Student: The target is 14-3-3-like protein GF14 iota isoform X1, from Camelina sativa.

Target sequence: MSSSGSDKERETFVYMTKLSEQAERYDEMVETMKKVARVNSELTVEERNRLSVGYKNVIRARRASWKIMSSIKQNEECKGNESNVKHIKGYRQKVEDELANICQDILKPH

Starting nanobody: QVQLVESGGGLVQAGGSLRLSCAASGSILDTIMSGWYRQAPGKQRELVAAIFSSGRILYADSVKGRFTLSRDNAKNTVYLQMNSLKPEDTAVYYCNVLSLDDYWGQGTQVTVSS

Here is the predicted structure of the unmutated complex.
Amino acid sequence: MSSSGSDKERETFVYMTKLSEQAERYDEMVETMKKVARVNSELTVEERNRLSVGYKNVIRARRASWKIMSSIKQNEECKGNESNVKHIKGYRQKVEDELANICQDILKPH
Amino acid sequence: QVQLVESGGGLVQAGGSLRLSCAASGSILDTIMSGWYRQAPGKQRELVAAIFSSGRILYADSVKGRFTLSRDNAKNTVYLQMNSLKPEDTAVYYCNVLSLDDYWGQGTQVTVSS
């Protein structure tokens, strides 16, 4: 068969990013698009746009989680539940670290 | 209501330097990230540099080694020192503070002439 394994593998990854986008599975979408970039060092304009959409959505999800944790923290502070506030701060920091990692990925060449 | 006030933009020759400042009018209690975006004519807004609550600082590869982001928590101010400026750095620069709300400055023009 004439198709190389590399070309077929790339086509499969591109198709899977389209599926994951339609399914709103943006973490998988981004990771699969990074696999496309590794097979070939250059992304098409469409592929770059798709990766950008994926990143915007993963950031939005982490910001939403962060906002929820901040709301719960405020409620626990009003109740005087200091132990719970400490736990929430720890969990919220984990989300902040994920956001920083996503931003680092965006800032690197693809 | 907290406002971000940007200053330090302007016209500069290639190879020159500018220092952007972004001062918050009040304290923003829980900040994820403070930083700078830029938008050149006809292009999408892009992240240039960001500092996170942990103190972690990230730069776009196109500015790494030339731009330095810093924060003065006592003054509620974030700075972007821009050295070795190039014509491709020409853009409107926007300060951004990400917290419960997403705060943006109105933008300051940076123009780098050849």

Tutor: All structures and outcomes here come from computation, not experiment.

Student: Numbering each chain sequentially, is the nanobody with L98→T and S99→Y in CDR3 predicted to bind more strongly?

Tutor: No, more weakly. Threonine adds a hydrogen bond to target R63, but tyrosine only grazes target K67, and binder L100 loses contact with target W66. Either mutation could be responsible.

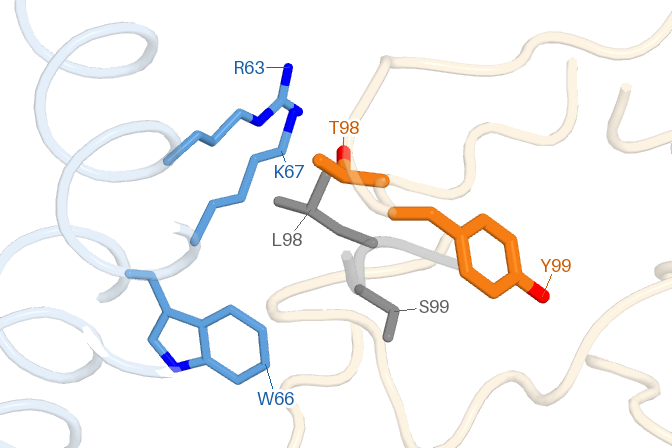
L98→T and S99→Y near target R63, W66 and K67, with old side chains gray, new ones orange and target residues blue. Dashes in these pictures mark polar contacts in a single prediction; the text goes by what most predictions agree on, which may be fewer bonds.

Student: Would D30→W with I32→L, in CDR1, disrupt binding?

Tutor: Yes, severely: no reliable complex is predicted. Binder D30 had salt bridges to target K73 and R92, while I32 rested against target W66 and L99. Losing the charge may matter, but the mutations aren't separated.

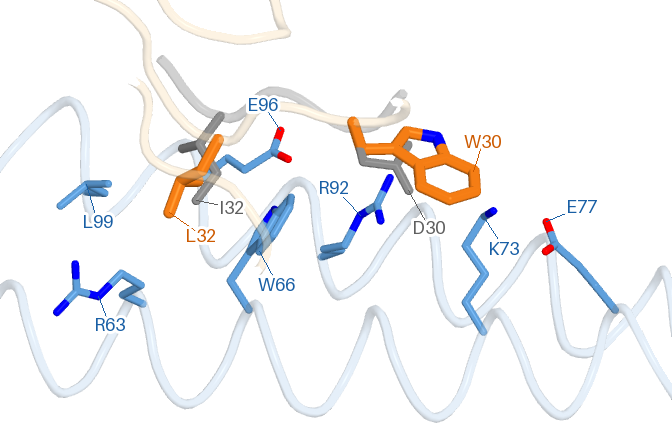
D30→W and I32→L near target W66, K73, R92 and L99.

Student: Does L58→A in CDR2 push affinity up or down?

Tutor: Down, in the prediction. Leucine covers target A100, C103, Q104 and L107, whereas alanine only brushes the last two. This largely hydrophobic patch seems to need a longer side chain.

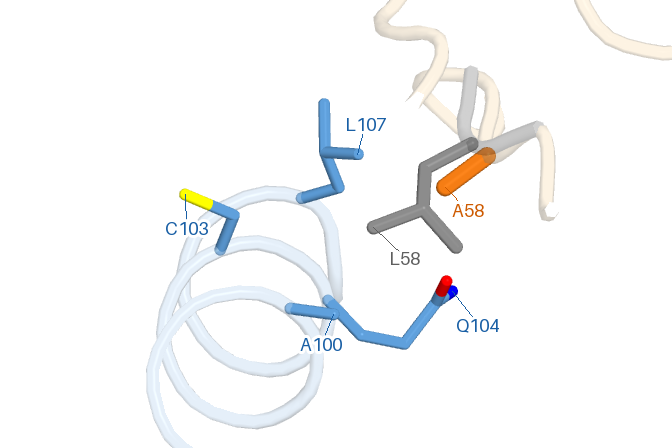
L58→A beside target A100, C103, Q104 and L107.

Student: Is the mutant with F52→Y and L58→T in CDR2 a stronger binder?

Tutor: No, it's predicted to be far weaker, with no dependable binding arrangement. Binder F52 lay against target L99, A100 and C103, beside L58's patch. Both mutations bring hydroxyls to a greasy surface, which is plausibly costly.

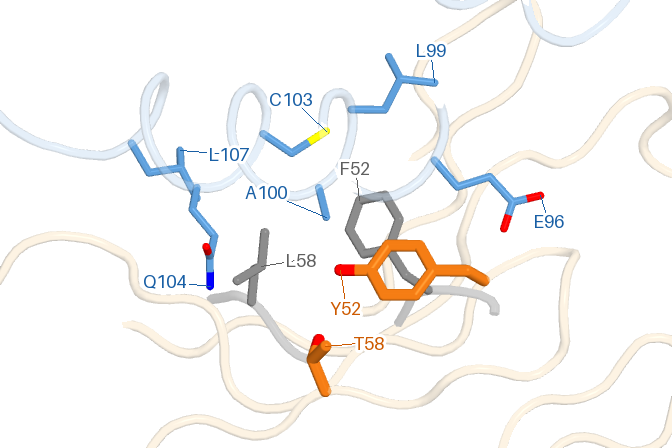
F52→Y and L58→T near target L99, A100, C103 and L107.

Student: Would D102→E in CDR3 disrupt binding?

Tutor: No, predicted binding looks undisturbed. The longer acid turns a simple contact with target R63 into a salt bridge, but without a clear benefit, so the starting design remains the incumbent.

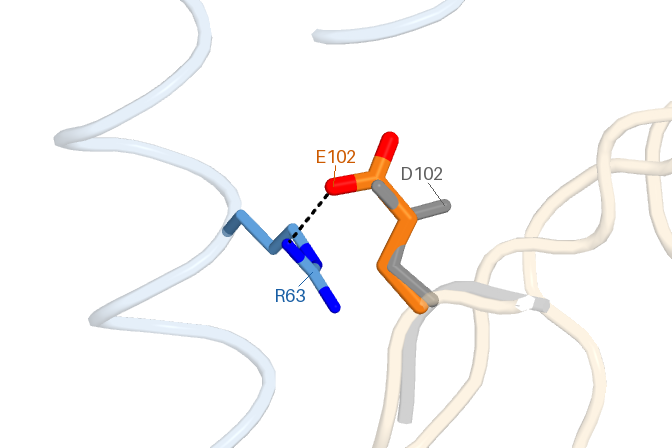
D102→E beside target R63.

Student: Which way does S54→R in CDR2 move affinity?

Tutor: Up, by prediction. Serine hardly reached target Q93. Arginine lies along target Q93 and E96, hydrogen-bonds to the Q93 backbone and forms salt bridges with E96 and D97. A long, positive side chain apparently suits this acidic spot, and the mutant becomes the incumbent.

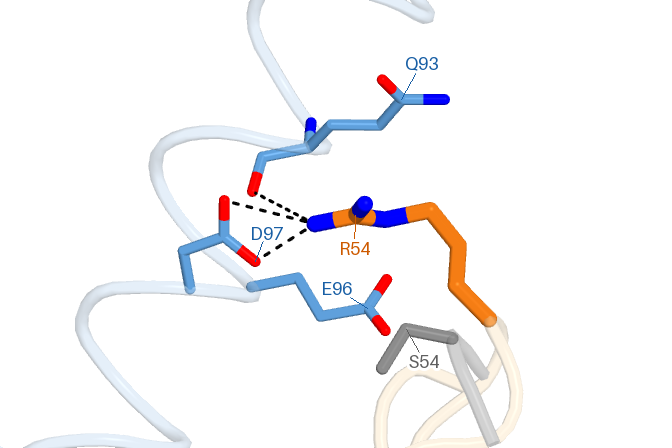
S54→R with target Q93, E96 and D97.

Student: Is the D30→E mutant a stronger binder?

Tutor: No, it's expected to bind about as well. Glutamate keeps the salt bridges to target K73 and R92 and adds contact with W66, while some CDR2 contacts slip. Either acid seems to serve, and D30 stays.

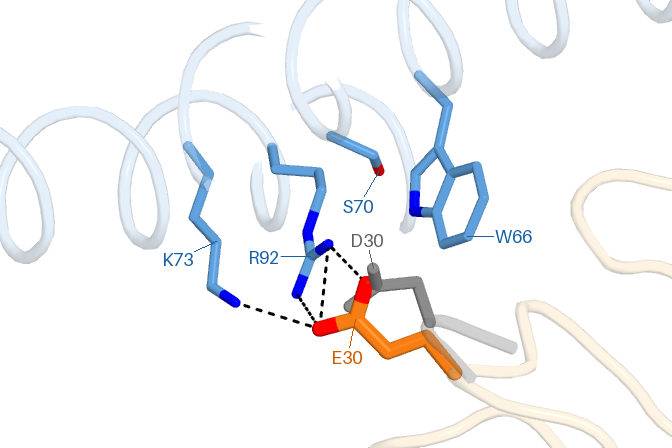
D30→E near target W66, K73 and R92.

Student: Would R56→Q in CDR2 disrupt binding?

Tutor: Yes, modelled binding weakens. Arginine lay across target A100 and hydrogen-bonded to N101 and Q104. Glutamine makes neither bond, probably because it is too short.

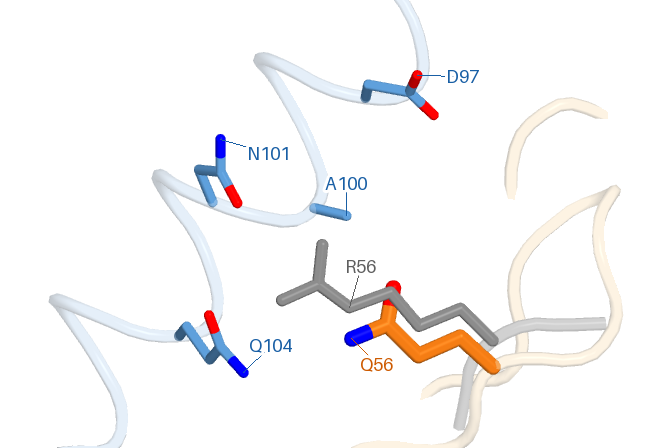
R56→Q near target A100, N101 and Q104.

Student: Do I32→L and CDR2's S53→G together raise or lower affinity?

Tutor: They raise the predicted affinity, and both are carried forward. Leucine keeps isoleucine's contacts with target W66, E96 and L99 and adds R63. Glycine gives up serine's side-chain hydrogen bond to target E96 but retains the backbone one. Neither earns the credit alone, though leucine's acceptance here casts suspicion on D30→W in the earlier pair.

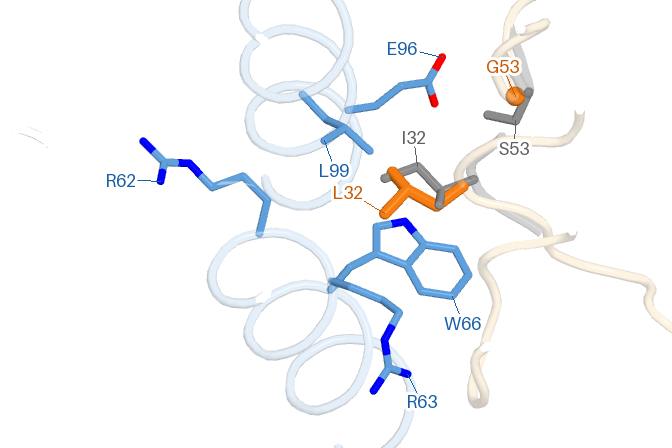
I32→L and S53→G near target R63, W66, E96 and L99.

Student: Does F52→I make a stronger binder?

Tutor: No, the prediction is weaker. Isoleucine no longer reaches target C103, and binder G53 and R54 lose their backbone hydrogen bonds to target E96. The ring may both fill this site and position the loop.

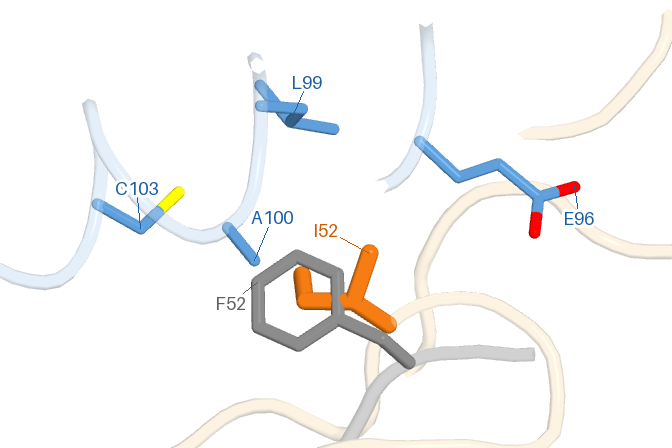
F52→I beside target E96, L99, A100 and C103.

Student: Would R56→W with CDR3's D101→W disrupt binding?

Tutor: Yes, drastically, leaving no credible predicted complex. Tryptophans replace both the arginine bonded to target N101 and Q104 and an aspartate paired with target K67. Lost polar contacts or added bulk, at either site, could explain it.

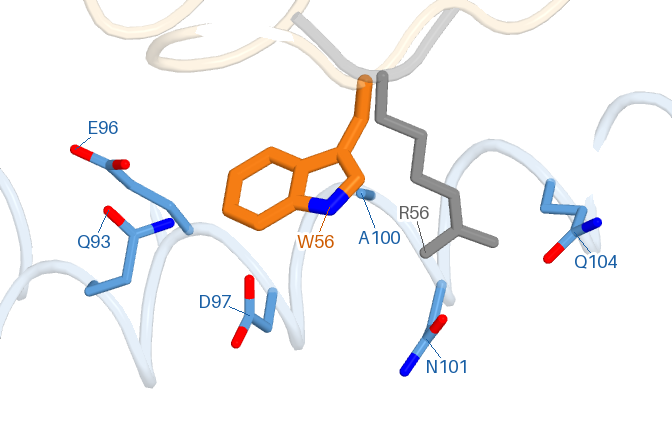
R56→W near target A100, N101 and Q104.

Student: Does L100→W in CDR3 send affinity up or down?

Tutor: Up, as modelled, making this the incumbent. The backbone hydrogen bond to target R63 remains, and the broad ring adds contact with target W66, K67, S70 and S71. That coverage may explain the gain over leucine.

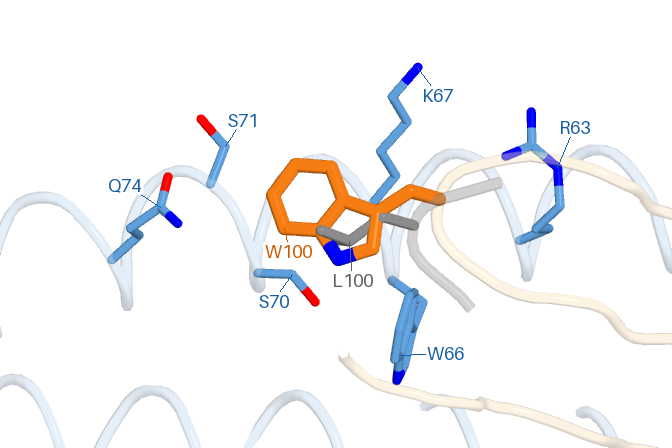
L100→W against target R63, W66, K67, S70 and S71.

Student: Is the D102→H mutant a stronger binder?

Tutor: No, its predicted binding is far weaker. Both residues merely skim target R63, so direct contacts explain little. Since glutamate was tolerated, negative charge near this basic region may matter.

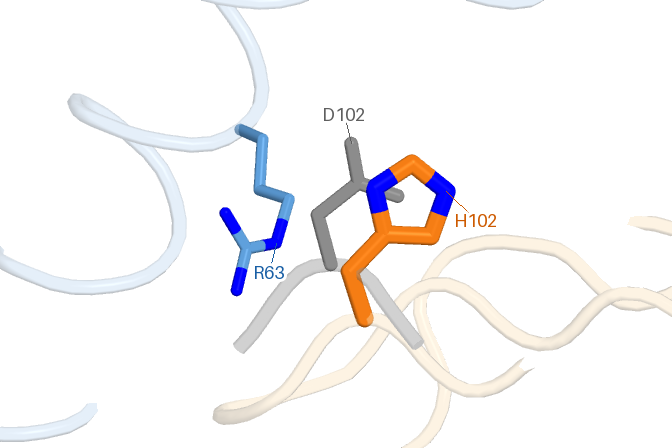
D102→H beside target R63.

Student: Would L32→F disrupt binding?

Tutor: Yes, badly, according to the prediction. The ring additionally touches target R62 and V95, but binder D30 loses target W66, and binder R54 loses some hold on target Q93 and E96. It may be too bulky, displacing its neighbors.

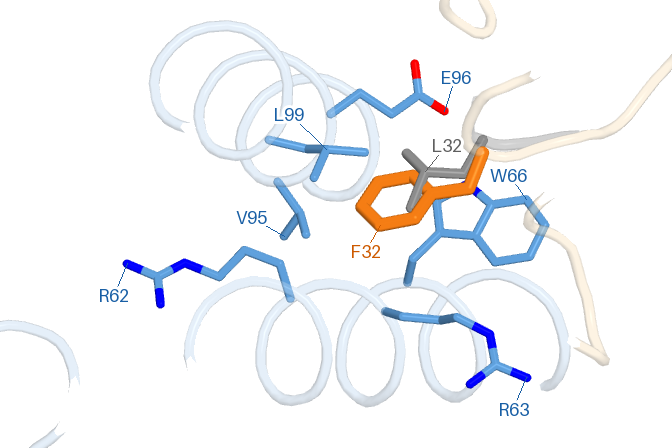
L32→F among target R62, R63, W66, V95, E96 and L99.

Student: Where does W100→D take affinity?

Tutor: In neither direction, the prediction suggests. Aspartate keeps the backbone bond to target R63 but loses all the ring's packing. Perhaps its charge compensates near target R63 and K67, though no salt bridge appears. W100 stays, but a large ring is evidently not the only option.

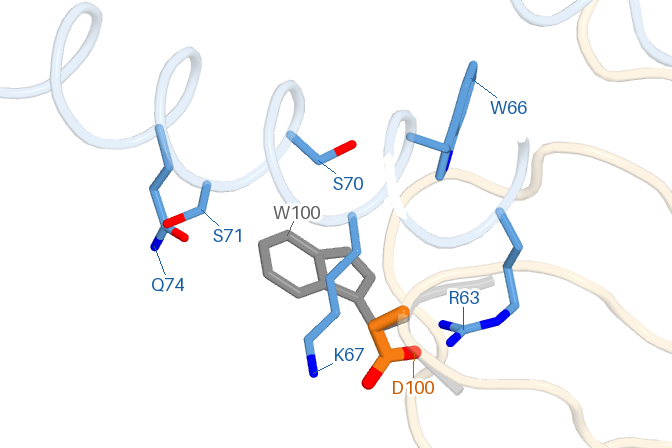
W100→D near target R63, W66, K67, S70 and S71.

Student: Do S99→A and W100→P give a stronger binder?

Tutor: No, a weaker one is predicted. Both positions lose their backbone hydrogen bonds to target R63, and proline rests only against target K67. Proline lacks an amide hydrogen and may reshape the loop, but its effect isn't isolated.

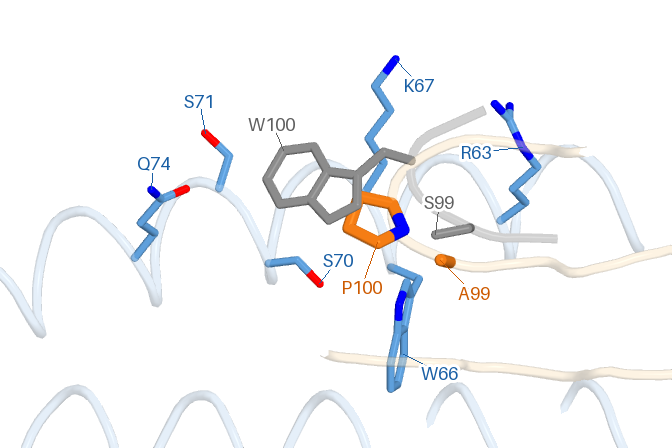
S99→A and W100→P near target R63, W66 and K67.

Student: Would CDR2's Y59→W with W100→L disrupt binding?

Tutor: Yes, predicted binding falls sharply. Leucine loses the backbone bond to target R63 and only grazes W66, K67 and S70. Either residue at binder position 59 scarcely meets target L107. Undoing the earlier gain probably contributes, though Y59→W may too.

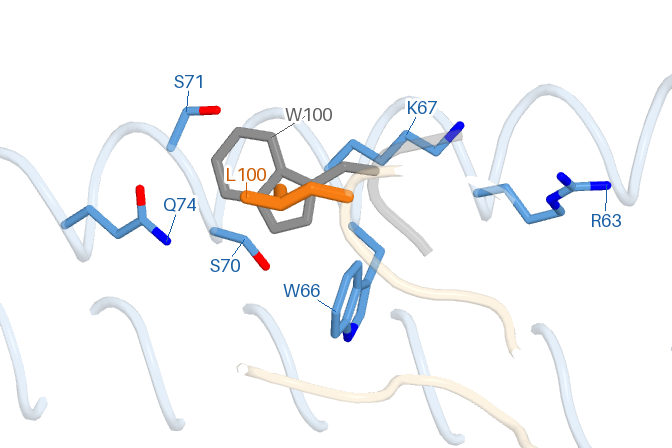
W100→L near target R63, W66, K67 and S70.

Student: Do R54→L and W100→F move affinity up or down?

Tutor: Far down, computationally. Leucine still lies against target Q93 and E96 but cannot form the salt bridges to E96 and D97. Phenylalanine touches target K67 and S70 but misses W66 and S71. Both losses could contribute.

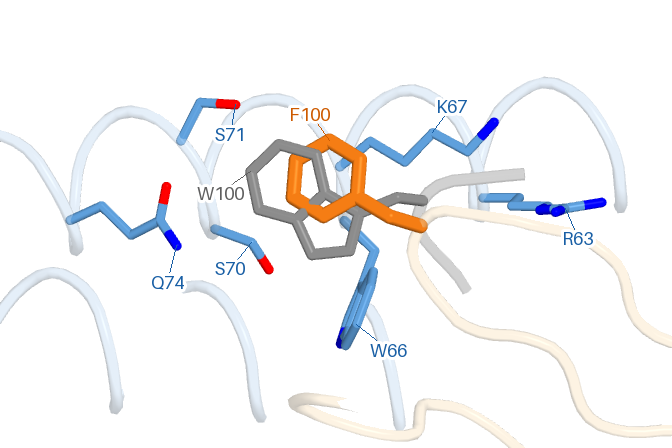
W100→F near target W66, K67, S70 and S71.

Student: Which design is best overall?

Tutor: The incumbent carrying I32→L, S53→G, S54→R and L100→W, predicted to bind far better than the start, with a confidently modelled interface.

Final sequence: QVQLVESGGGLVQAGGSLRLSCAASGSILDTLMSGWYRQAPGKQRELVAAIFGRGRILYADSVKGRFTLSRDNAKNTVYLQMNSLKPEDTAVYYCNVLSWDDYWGQGTQVTVSS

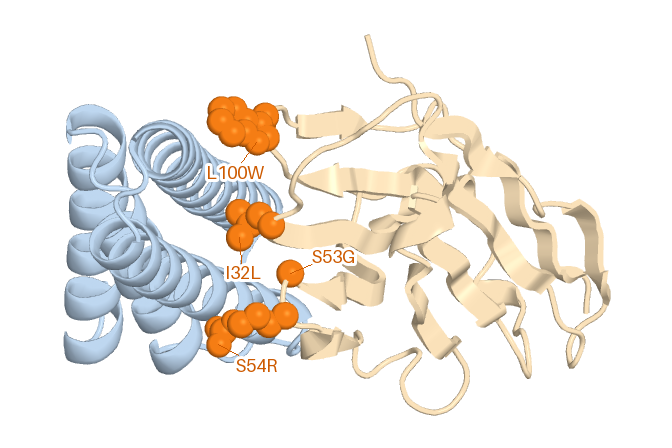
The final complex, with the target pale blue, the binder pale orange and side chains that differ from the start as orange spheres.

Student: What does this target want from a binder?

Tutor: The predictions favor a hydrophobic center with polar partners around it. Binder F52 and L58 cover the target's L99, A100, C103 and L107 patch, and a medium-sized aliphatic residue at binder position 32 fits against target W66 and L99.

Around these, they favor arginine at binder position 54 for target E96 and D97, arginine at 56 for target N101 and Q104, and an acid at 30 facing target R92. In CDR3, they favor an acid at 102 and backbone hydrogen bonding to target R63, with tryptophan at 100, although aspartate does about as well.

They argue against shrinking binder residues 52, 56 or 58, and against phenylalanine at 32 or histidine at 102. Paired mutations that put tryptophan in place of charged residues, or hydroxyls on the hydrophobic patch, also fare poorly.